The binder covers a largely hydrophobic surface on a bacterial RelE/StbE family mRNA interferase, the toxin of a type II toxin-antitoxin system. Helices rich in phenylalanine lie beside the toxin's N-terminal strand, and polar side chains flank the patch.

Target sequence: MTVRYSRRFRKQFQKLPVKTQLQFERRFNLFLADPRHPMLNIHALSGKYDQSLSMSVSGDVRAIFERQKDRAEILLLAIGTHSQLY

Starting nanobody (VHH): QVQLVESVGGLVQPGDSLRLSCAASGPDDYFASMAWFRQVPGKEREFVSHILFLGRTYYADSVEGRFTISRDSAKRTVYLQMNTLAPEDTAAYYCAASNLFPENRGNPEKYDSWGQGTLVTVSS

Predicted structure:
Amino acid sequence: MTVRYSRRFRKQFQKLPVKTQLQFERRFNLFLADPRHPMLNIHALSGKYDQSLSMSVSGDVRAIFERQKDRAEILLLAIGTHSQLY
Amino acid sequence: QVQLVESVGGLVQPGDSLRLSCAASGPDDYFASMAWFRQVPGKEREFVSHILFLGRTYYADSVEGRFTISRDSAKRTVYLQMNTLAPEDTAAYYCAASNLFPENRGNPEKYDSWGQGTLVTVSS
């Protein structure tokens, strides 16, 4: 499995409160173990993030990513509140 | 399965610096955490430092300010820069990796891949 992240994702992540960073880490561990877990609220996006998935982190914070099933690759694209992402 | 290979350690004098590296190979290349541990014969493995996939670092109190962990994702390599070495730093140093972000820092049970270890000796 390969996981990468964009420069935008890294910058946004670094600006998050430490508590939110830790929650992302827990949710990403959960996603790798059980991607259908209800708490993640995984769903496809359209428009700006067409072909991307959203994962709930905490409150209104979401992580946006792409998943290439043929290569088992995940690309983390963006993270933030609804207003920061849309 | 990931293979981890540490660089050769060495024999150094108090106050010297030494840099260790650890290269990862294998089919998977996601490492949520890469870490250094050390072990003195007759004692349990002691956490030294880790670096997380997104760059966050943590150090044991005994090495903070003297050691620096860093990561080169393109080379799949983690480094430990050890400055101001003292005799109490003498140990076998082990590289470790996990595909899960750790909840508890310093728990060796959370690392599923380990290097063979490399000896660092700081003379008195």
């Amino acid at each position: 499995m390969t996981v990468r992240y964009s420069r935008r994702f890294r910058k946004q992540f670094q600006k998050l409160p430490v508590k939110t960073q830790l929650q992302f880490e827990r949710r990403f561990n959960l996603f790798l173990a059980d991607p259908r877990h209800p708490m993640l609220n995984i769903h496809a996006l359209s428009g700006k993030y067409d072909q991307s998935l959203s994962m709930s982190v905490s409150g209104d914070v979401r992580a946006i990513f792409e998943r290439q099933k043929d290569r088992a690759e995940i690309l983390l694209l963006a993270i933030g509140t609804h207003s920061q992402l849309y | 399965q990931v293979q981890l290979v540490e660089s050769v350690g060495g024999l150094v004098q108090p106050g010297d610096s030494l840099r260790l590296s650890c290269a990862a190979s294998g089919p998977d290349d996601y490492f949520a955490s890469m870490a250094w541990f050390r072990q003195v014969p007759g004692k349990e493995r002691e956490f030294v430092s880790h670096i997380l996939f997104l760059g966050r670092t943590y150090y044991a109190d005994s090495v903070e300010g003297r050691f620096t962990i860093s990561r080169d994702s393109a080379k799949r390599t983690v480094y430990l820069q050890m400055n101001t070495l003292a005799p109490e730093d003498t140990a076998a140093y082990y590289c470790a990796a996990s595909n899960l972000f750790p909840e508890n820092r310093g728990n060796p049970e959370k690392y599923d891949s380990w290097g063979q270890g490399t000896l660092v000796t700081v003379s008195s």

Nothing here comes from a measurement; structures and outcomes alike are computed. Residues are numbered sequentially along each chain, without an antibody scheme. Every substitution is in the binder, and each mutant is compared with the parent sequence, the best design up to that point.

What does Y30->M + L52->Y + L54->V + L100->Q do? In CDR1, Y30 lies against target M1, V3, F28 and L32. In CDR2, L52 grazes target E25 and L54 meets an aromatic cluster, target Y5, F9, F13 and F24. In CDR3, L100 rests on target N29.

Prediction: The mutant ranks far worse and has no reliable pose. Shrinking two hydrophobic contacts may contribute.

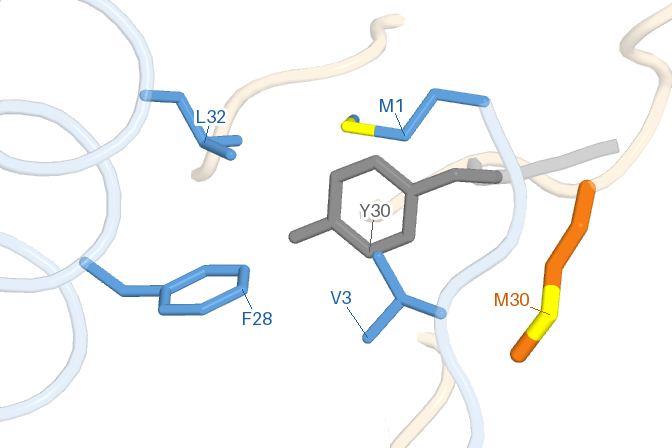
Y30->M overlaid on the parent pose, old side chain gray and new orange, with target M1, V3, F28 and L32 in blue. Here and below, any dashes link polar atoms that lie close in one sampled model; the text follows the consensus of the predictions, so the two can differ.

How does D28->P + L54->F + L100->A + F101->M fare? D28 hydrogen-bonds to the target's M1 backbone, L54 meets the cluster, L100 touches target N29, and F101 lies along target E25, F28 and N29.

Prediction: It scores far below the parent sequence. Its placement is uncertain, perhaps because CDR3 offers the helix less surface.

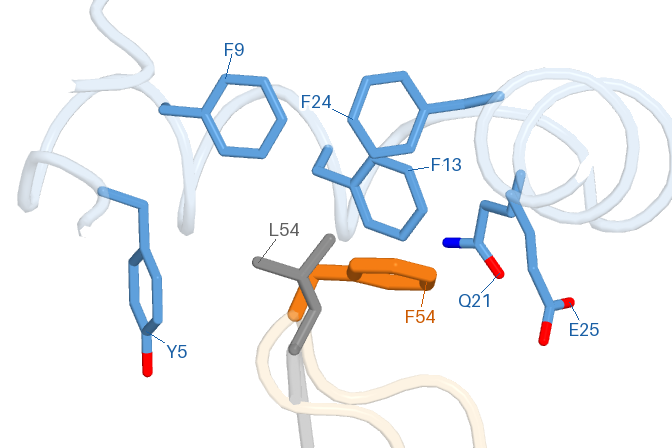
L54->F among target Y5, F9, F13 and F24.

What about D28->N + D29->T + L54->F? Both aspartates hydrogen-bond to the target's M1 backbone, D29 also touches target T2, and L54 sits in the cluster.

Prediction: This one ranks worse. F54 reaches target L76, T29 hydrogen-bonds to target T2, and binder R56 gains target L22. Binder N28 loses the bond to M1, which may offset those gains.

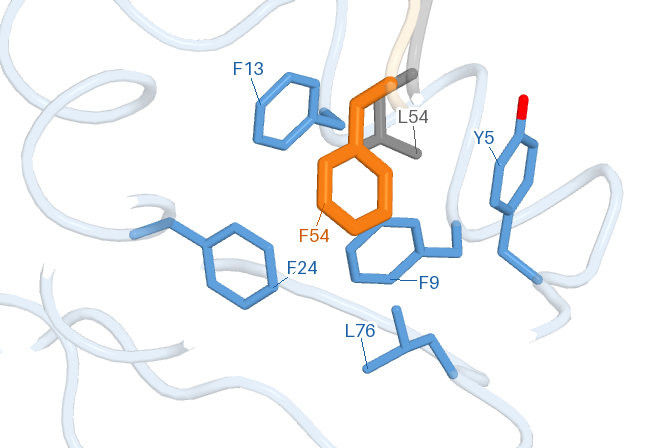
L54->F with target Y5, F9, F13, F24 and L76.

Where does D28->S + L52->P + F53->M + F101->W land? D28 bonds to target M1, L52 skims target E25, F53 covers target V3 and Y5, and F101 meets target E25, F28 and N29.

Prediction: Far below the parent sequence, with no dependable docking. Proline may distort CDR2, or tryptophan may crowd the helix.

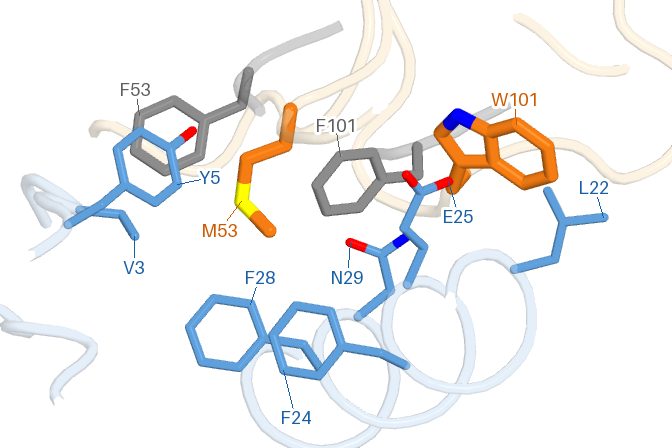
F101->W + F53->M near target V3, Y5, F28 and N29.

What follows from D29->T + Y30->F + L54->F? D29 and Y30 make backbone hydrogen bonds with target M1, Y30 also covers target V3, F28 and L32, and L54 occupies the cluster.

Prediction: The mutant ranks worse. F30 keeps its backbone bond and F54 adds target L76, but binder positions 28 and 29 lose their bonds to M1, a possible cause.

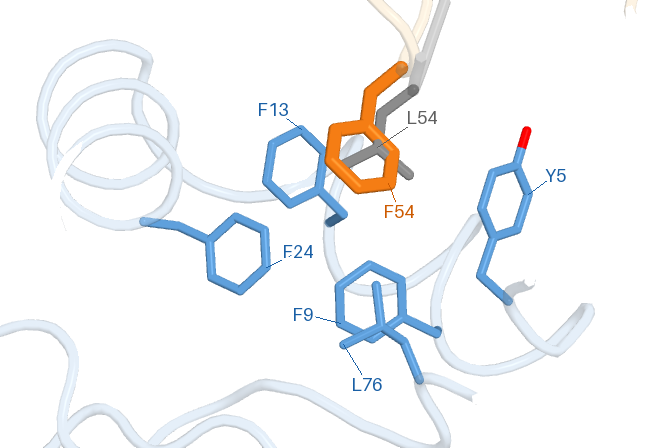
L54->F beside target Y5, F13, F24 and L76.

How does D28->N + F31->I + L52->S + L54->F compare? D28 bonds to target M1, F31 has no steady partner, L52 grazes target E25, and L54 meets the cluster.

Prediction: It scores above the parent sequence and replaces it, carrying all four substitutions forward. S52 hydrogen-bonds to target E25, F54 extends to target F28 and L76, and binder R56 settles against target F13, L22 and E25. Since D28->N and L54->F appeared together in a worse mutant, the small hydroxyl facing glutamate plausibly matters, although no substitution is isolated.

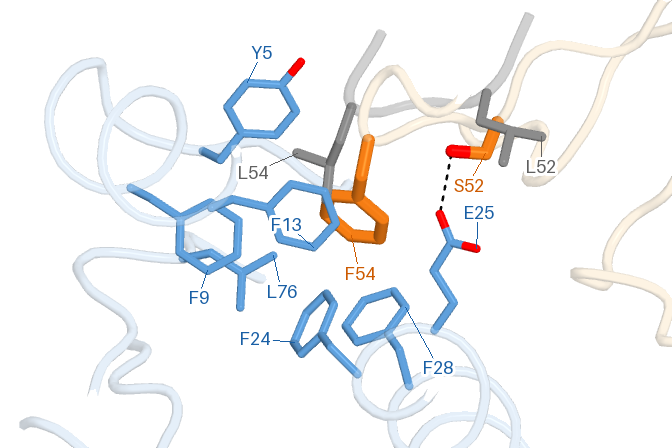
L54->F + L52->S with target F13, F24, E25, F28 and L76.

What does N28->I + Y30->I + F54->Q do? N28 brushes target M1, Y30 covers target M1, V3, F28 and L32, and F54 fills the cluster.

Prediction: The ranking is about level, and the parent sequence stays. The pose shifts: Q54 hydrogen-bonds to target E25, I30 moves to target T2, and binder D29 forms a salt bridge with target R4. New polar contacts may compensate for lost aromatic packing.

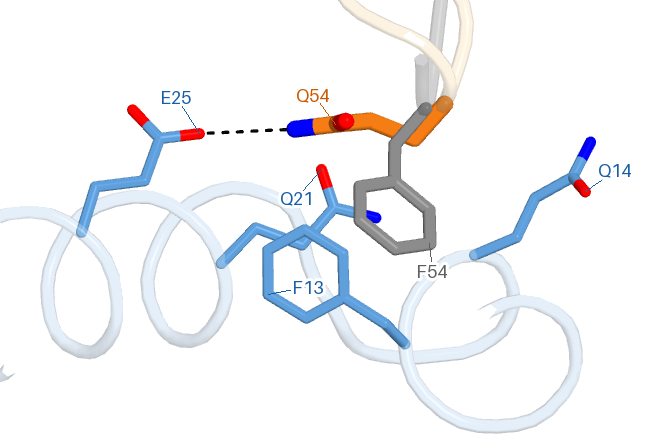
F54->Q near target F13, Q14, Q21 and E25, with the parent overlaid on the new pose.

And D29->N + Y58->R + F101->T? D29 lightly touches target M1 and T2, Y58 skims target L22, and F101 lies on target E25, F28 and N29.

Prediction: It scores below the parent sequence. T101 hydrogen-bonds to target E25, and binder N29 to the backbone of target M1 and V3. These bonds apparently cannot replace the ring's packing.

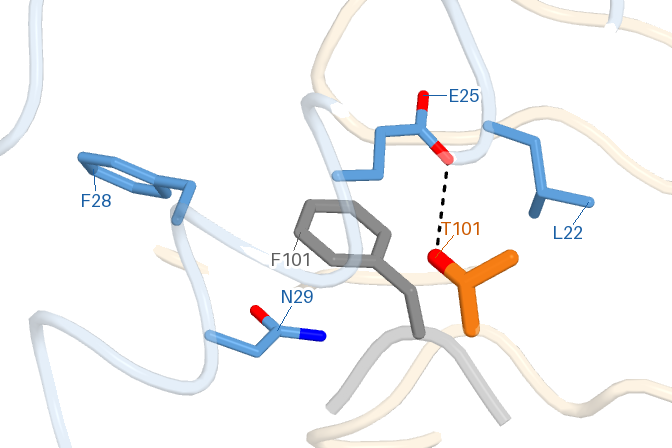
F101->T beside target L22, E25, F28 and N29.

How does N28->Y + S52->D + L100->I fare? N28 grazes target M1, S52 bonds to target E25, and L100 rests on target N29.

Prediction: It ranks far worse and cannot be placed with confidence. An aspartate facing target E25 would probably be repelled.

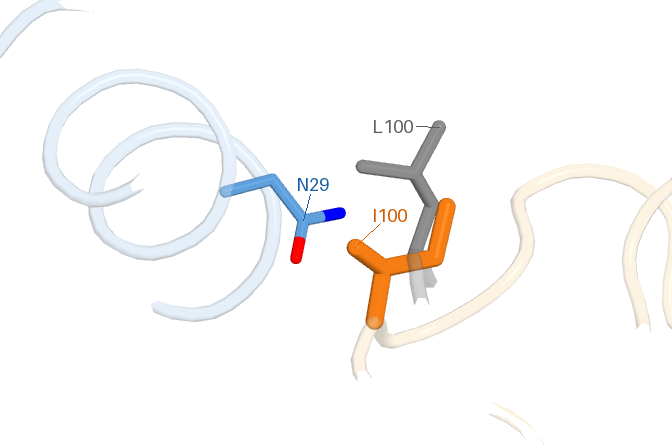
L100->I next to target N29.

What comes of Y30->V + S52->Y + L100->T + F101->Y? Y30 and F101 share target F28, S52 bonds to target E25, and L100 touches target N29.

Prediction: The mutant scores far below its parent, leaving the pose unresolved. Tyrosine may be too bulky at 52, and valine too short at 30.

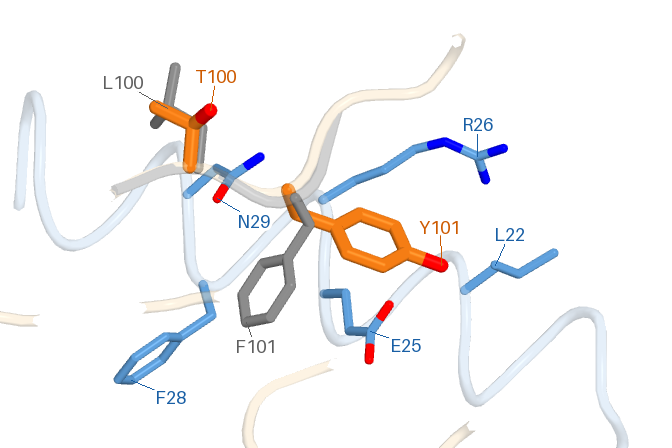
F101->Y + L100->T overlaid on the parent pose, near target E25, F28 and N29.

Where does D29->L + F54->L + Y58->K + L100->E rank? D29 and Y58 brush target M1 and L22 respectively, F54 fills the cluster, and L100 meets target N29.

Prediction: Far worse. L54 misses target F9, F28 and L76, E100 hardly reaches target N29, and binder S52 loses its bond to target E25. Looser packing is a likely reason.

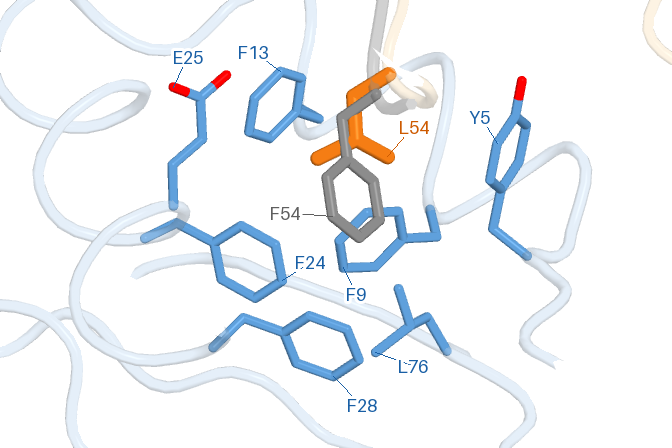
F54->L among target Y5, F9, F13, F24, F28 and L76.

What about Y30->M + S52->K + R56->L? Y30 covers target V3, F28 and L32, and S52 bonds to target E25. R56 lies across target F13, L22 and E25 and hydrogen-bonds to target Q21.

Prediction: This mutant falls far below the parent sequence, without a trustworthy pose. Leucine cannot supply arginine's hydrogen bond, and lysine may be too long for position 52 despite its complementary charge.

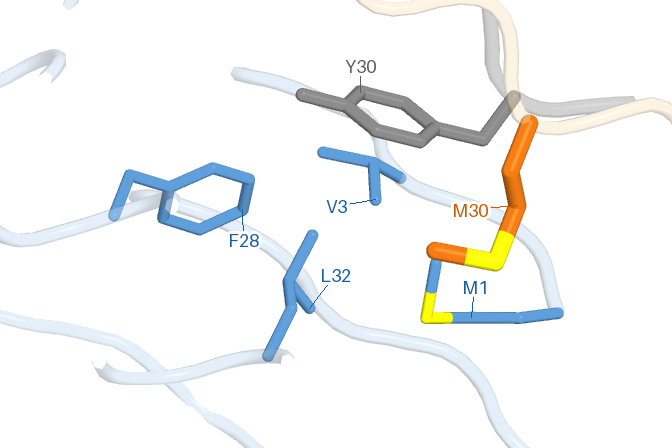
Y30->M overlaid on the parent pose, with target M1, V3, F28 and L32.

What does F54->L + L100->E + F101->L do? F54 sits in the cluster, while L100 and F101 meet the helix around target N29.

Prediction: It ranks far worse, and no clear placement emerges. Removing two rings at once probably leaves the hydrophobic surface poorly covered.

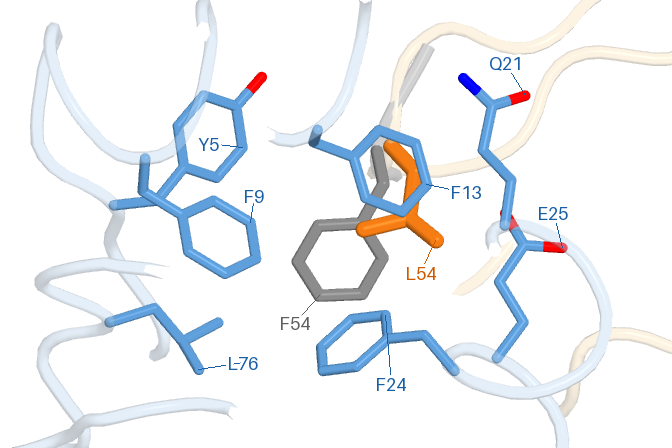
F54->L overlaid on the parent pose, among target Y5, F9, F13 and F24.

How does Y30->R + R56->W + F101->W compare? Y30 and F101 both contact target F28, and R56 bonds to target Q21.

Prediction: It scores far below the parent sequence, with its docking in doubt. A charge on hydrophobic ground and two bulky indoles could each be responsible.

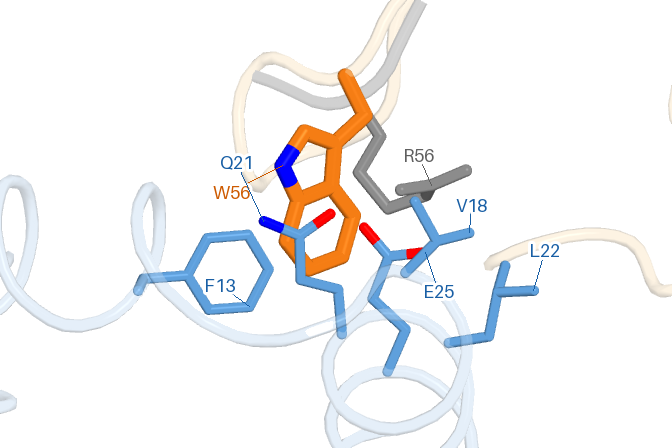
R56->W overlaid on the parent pose, beside target F13, V18, Q21, L22 and E25.

What follows from F53->Y + F54->Q + F101->I? F53 lies on target V3 and Y5, F54 in the cluster, and F101 on target E25, F28 and N29.

Prediction: The mutant ranks far worse and lacks a settled pose. Q54 was tolerated in a shifted arrangement, which these accompanying substitutions may not support.

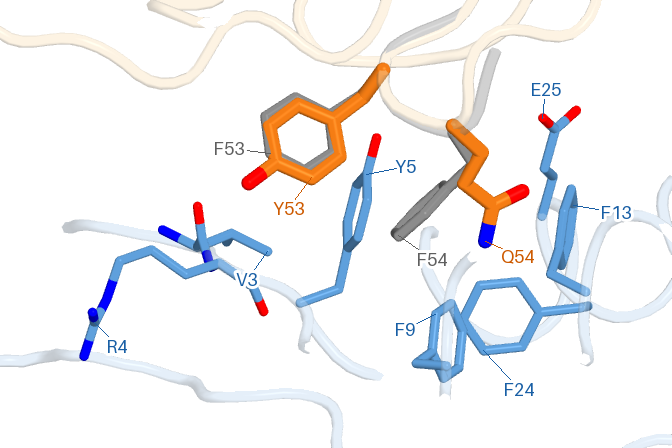
F54->Q + F53->Y overlaid on the parent pose, with target V3, Y5, F13 and F24.

And S52->N + F54->Y + R56->V + F101->S? S52 and R56 bond to target E25 and Q21 respectively, while F54 and F101 both reach target F28.

Prediction: It lands far below its parent, and its position is unreliable. Disturbing CDR2 and CDR3 together probably removes too much of the interface.

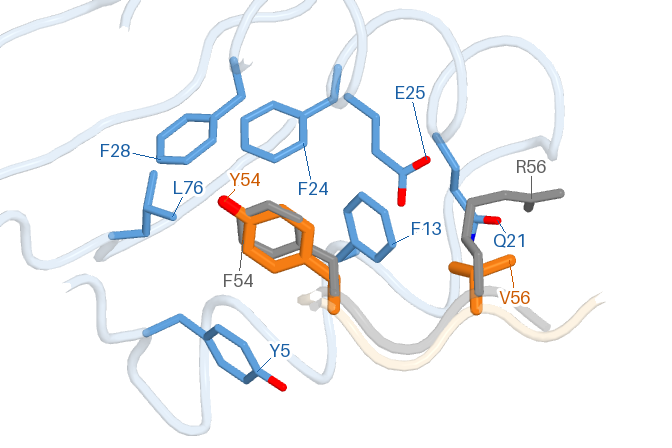
F54->Y + R56->V overlaid on the parent pose, near target F13, Q21, F24 and E25.

How does D29->L + F54->S + L100->Y + E103->V fare? D29 skims target M1, F54 fills the cluster, L100 touches target N29, and E103 forms a salt bridge with target R26.

Prediction: It ranks far worse, with no convincing pose. Serine likely leaves the cluster unfilled, and valine cannot pair with arginine.

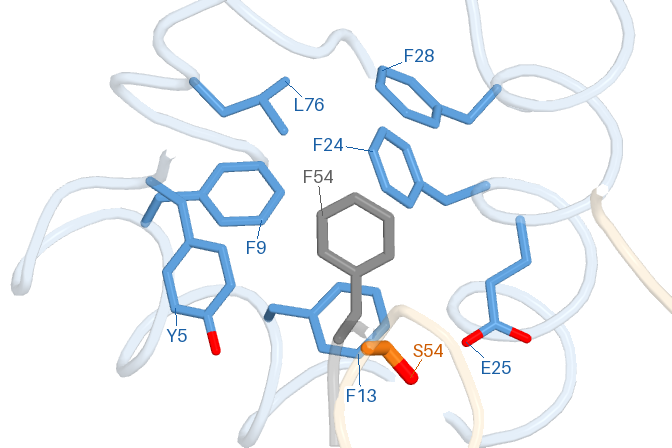
F54->S overlaid on the parent pose, among target Y5, F9, F13 and F24.

What comes of F54->I + N99->P + P108->A? F54 occupies the cluster, whereas N99 and P108 have no lasting target contact.

Prediction: The mutant scores far below the parent sequence. I54 keeps only target Y5, F13 and F24, and binder S52 and R56 lose their contacts with target E25. Isoleucine seems to fit less well, and the proline changes may reshape CDR3.

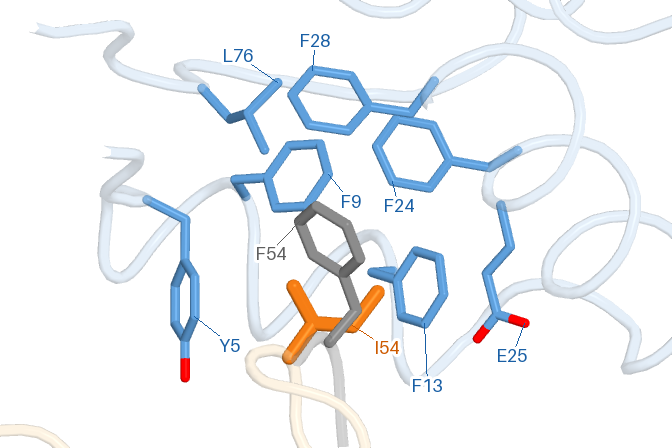
F54->I with target Y5, F13, F24 and E25.

What does D29->T + Y30->F + E109->A do? D29 brushes target M1 and T2, Y30 covers target M1, V3, F28 and L32, and E109 has no steady partner.

Prediction: It ranks better and becomes the parent sequence. F30 retains target V3, F28 and L32, T29 grazes target M1, and A109 makes no steady contact. The contacts do not explain the gain, and the same CDR1 pair appeared earlier in a worse mutant.

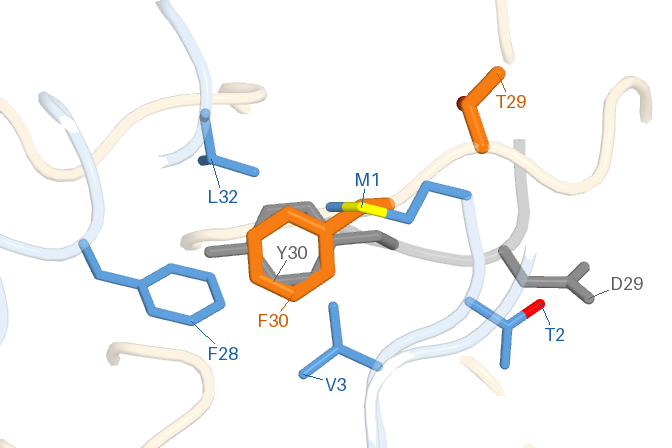
Y30->F + D29->T beside target M1, T2, V3, F28 and L32.

The best design overall ranks better than the start and has a confidently predicted interface. It carries D28->N + D29->T + Y30->F + F31->I + L52->S + L54->F + E109->A.

Final sequence: QVQLVESVGGLVQPGDSLRLSCAASGPNTFIASMAWFRQVPGKEREFVSHISFFGRTYYADSVEGRFTISRDSAKRTVYLQMNTLAPEDTAAYYCAASNLFPENRGNPAKYDSWGQGTLVTVSS

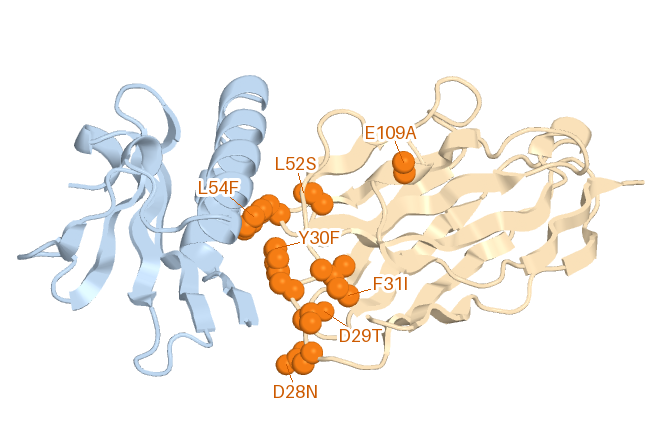
The final complex, target pale blue and binder pale orange, with side chains that differ from the start as orange spheres.

The predictions favor aromatic rings from all three binder loops: F30 on target V3, F28 and L32, F53 on target V3 and Y5, F54 in the aromatic cluster, and F101, supported by L100, on the helix around target N29. Around this core they favor matched polar partners: a small hydroxyl at 52 for target E25, arginine at 56 for target Q21, and glutamate at 103 for target R26.

They generally disfavor smaller side chains at 54, bulky or charged ones at 52, and replacing F53, R56, L100 or F101. Because the substitutions always come in groups, each of these preferences is an inference.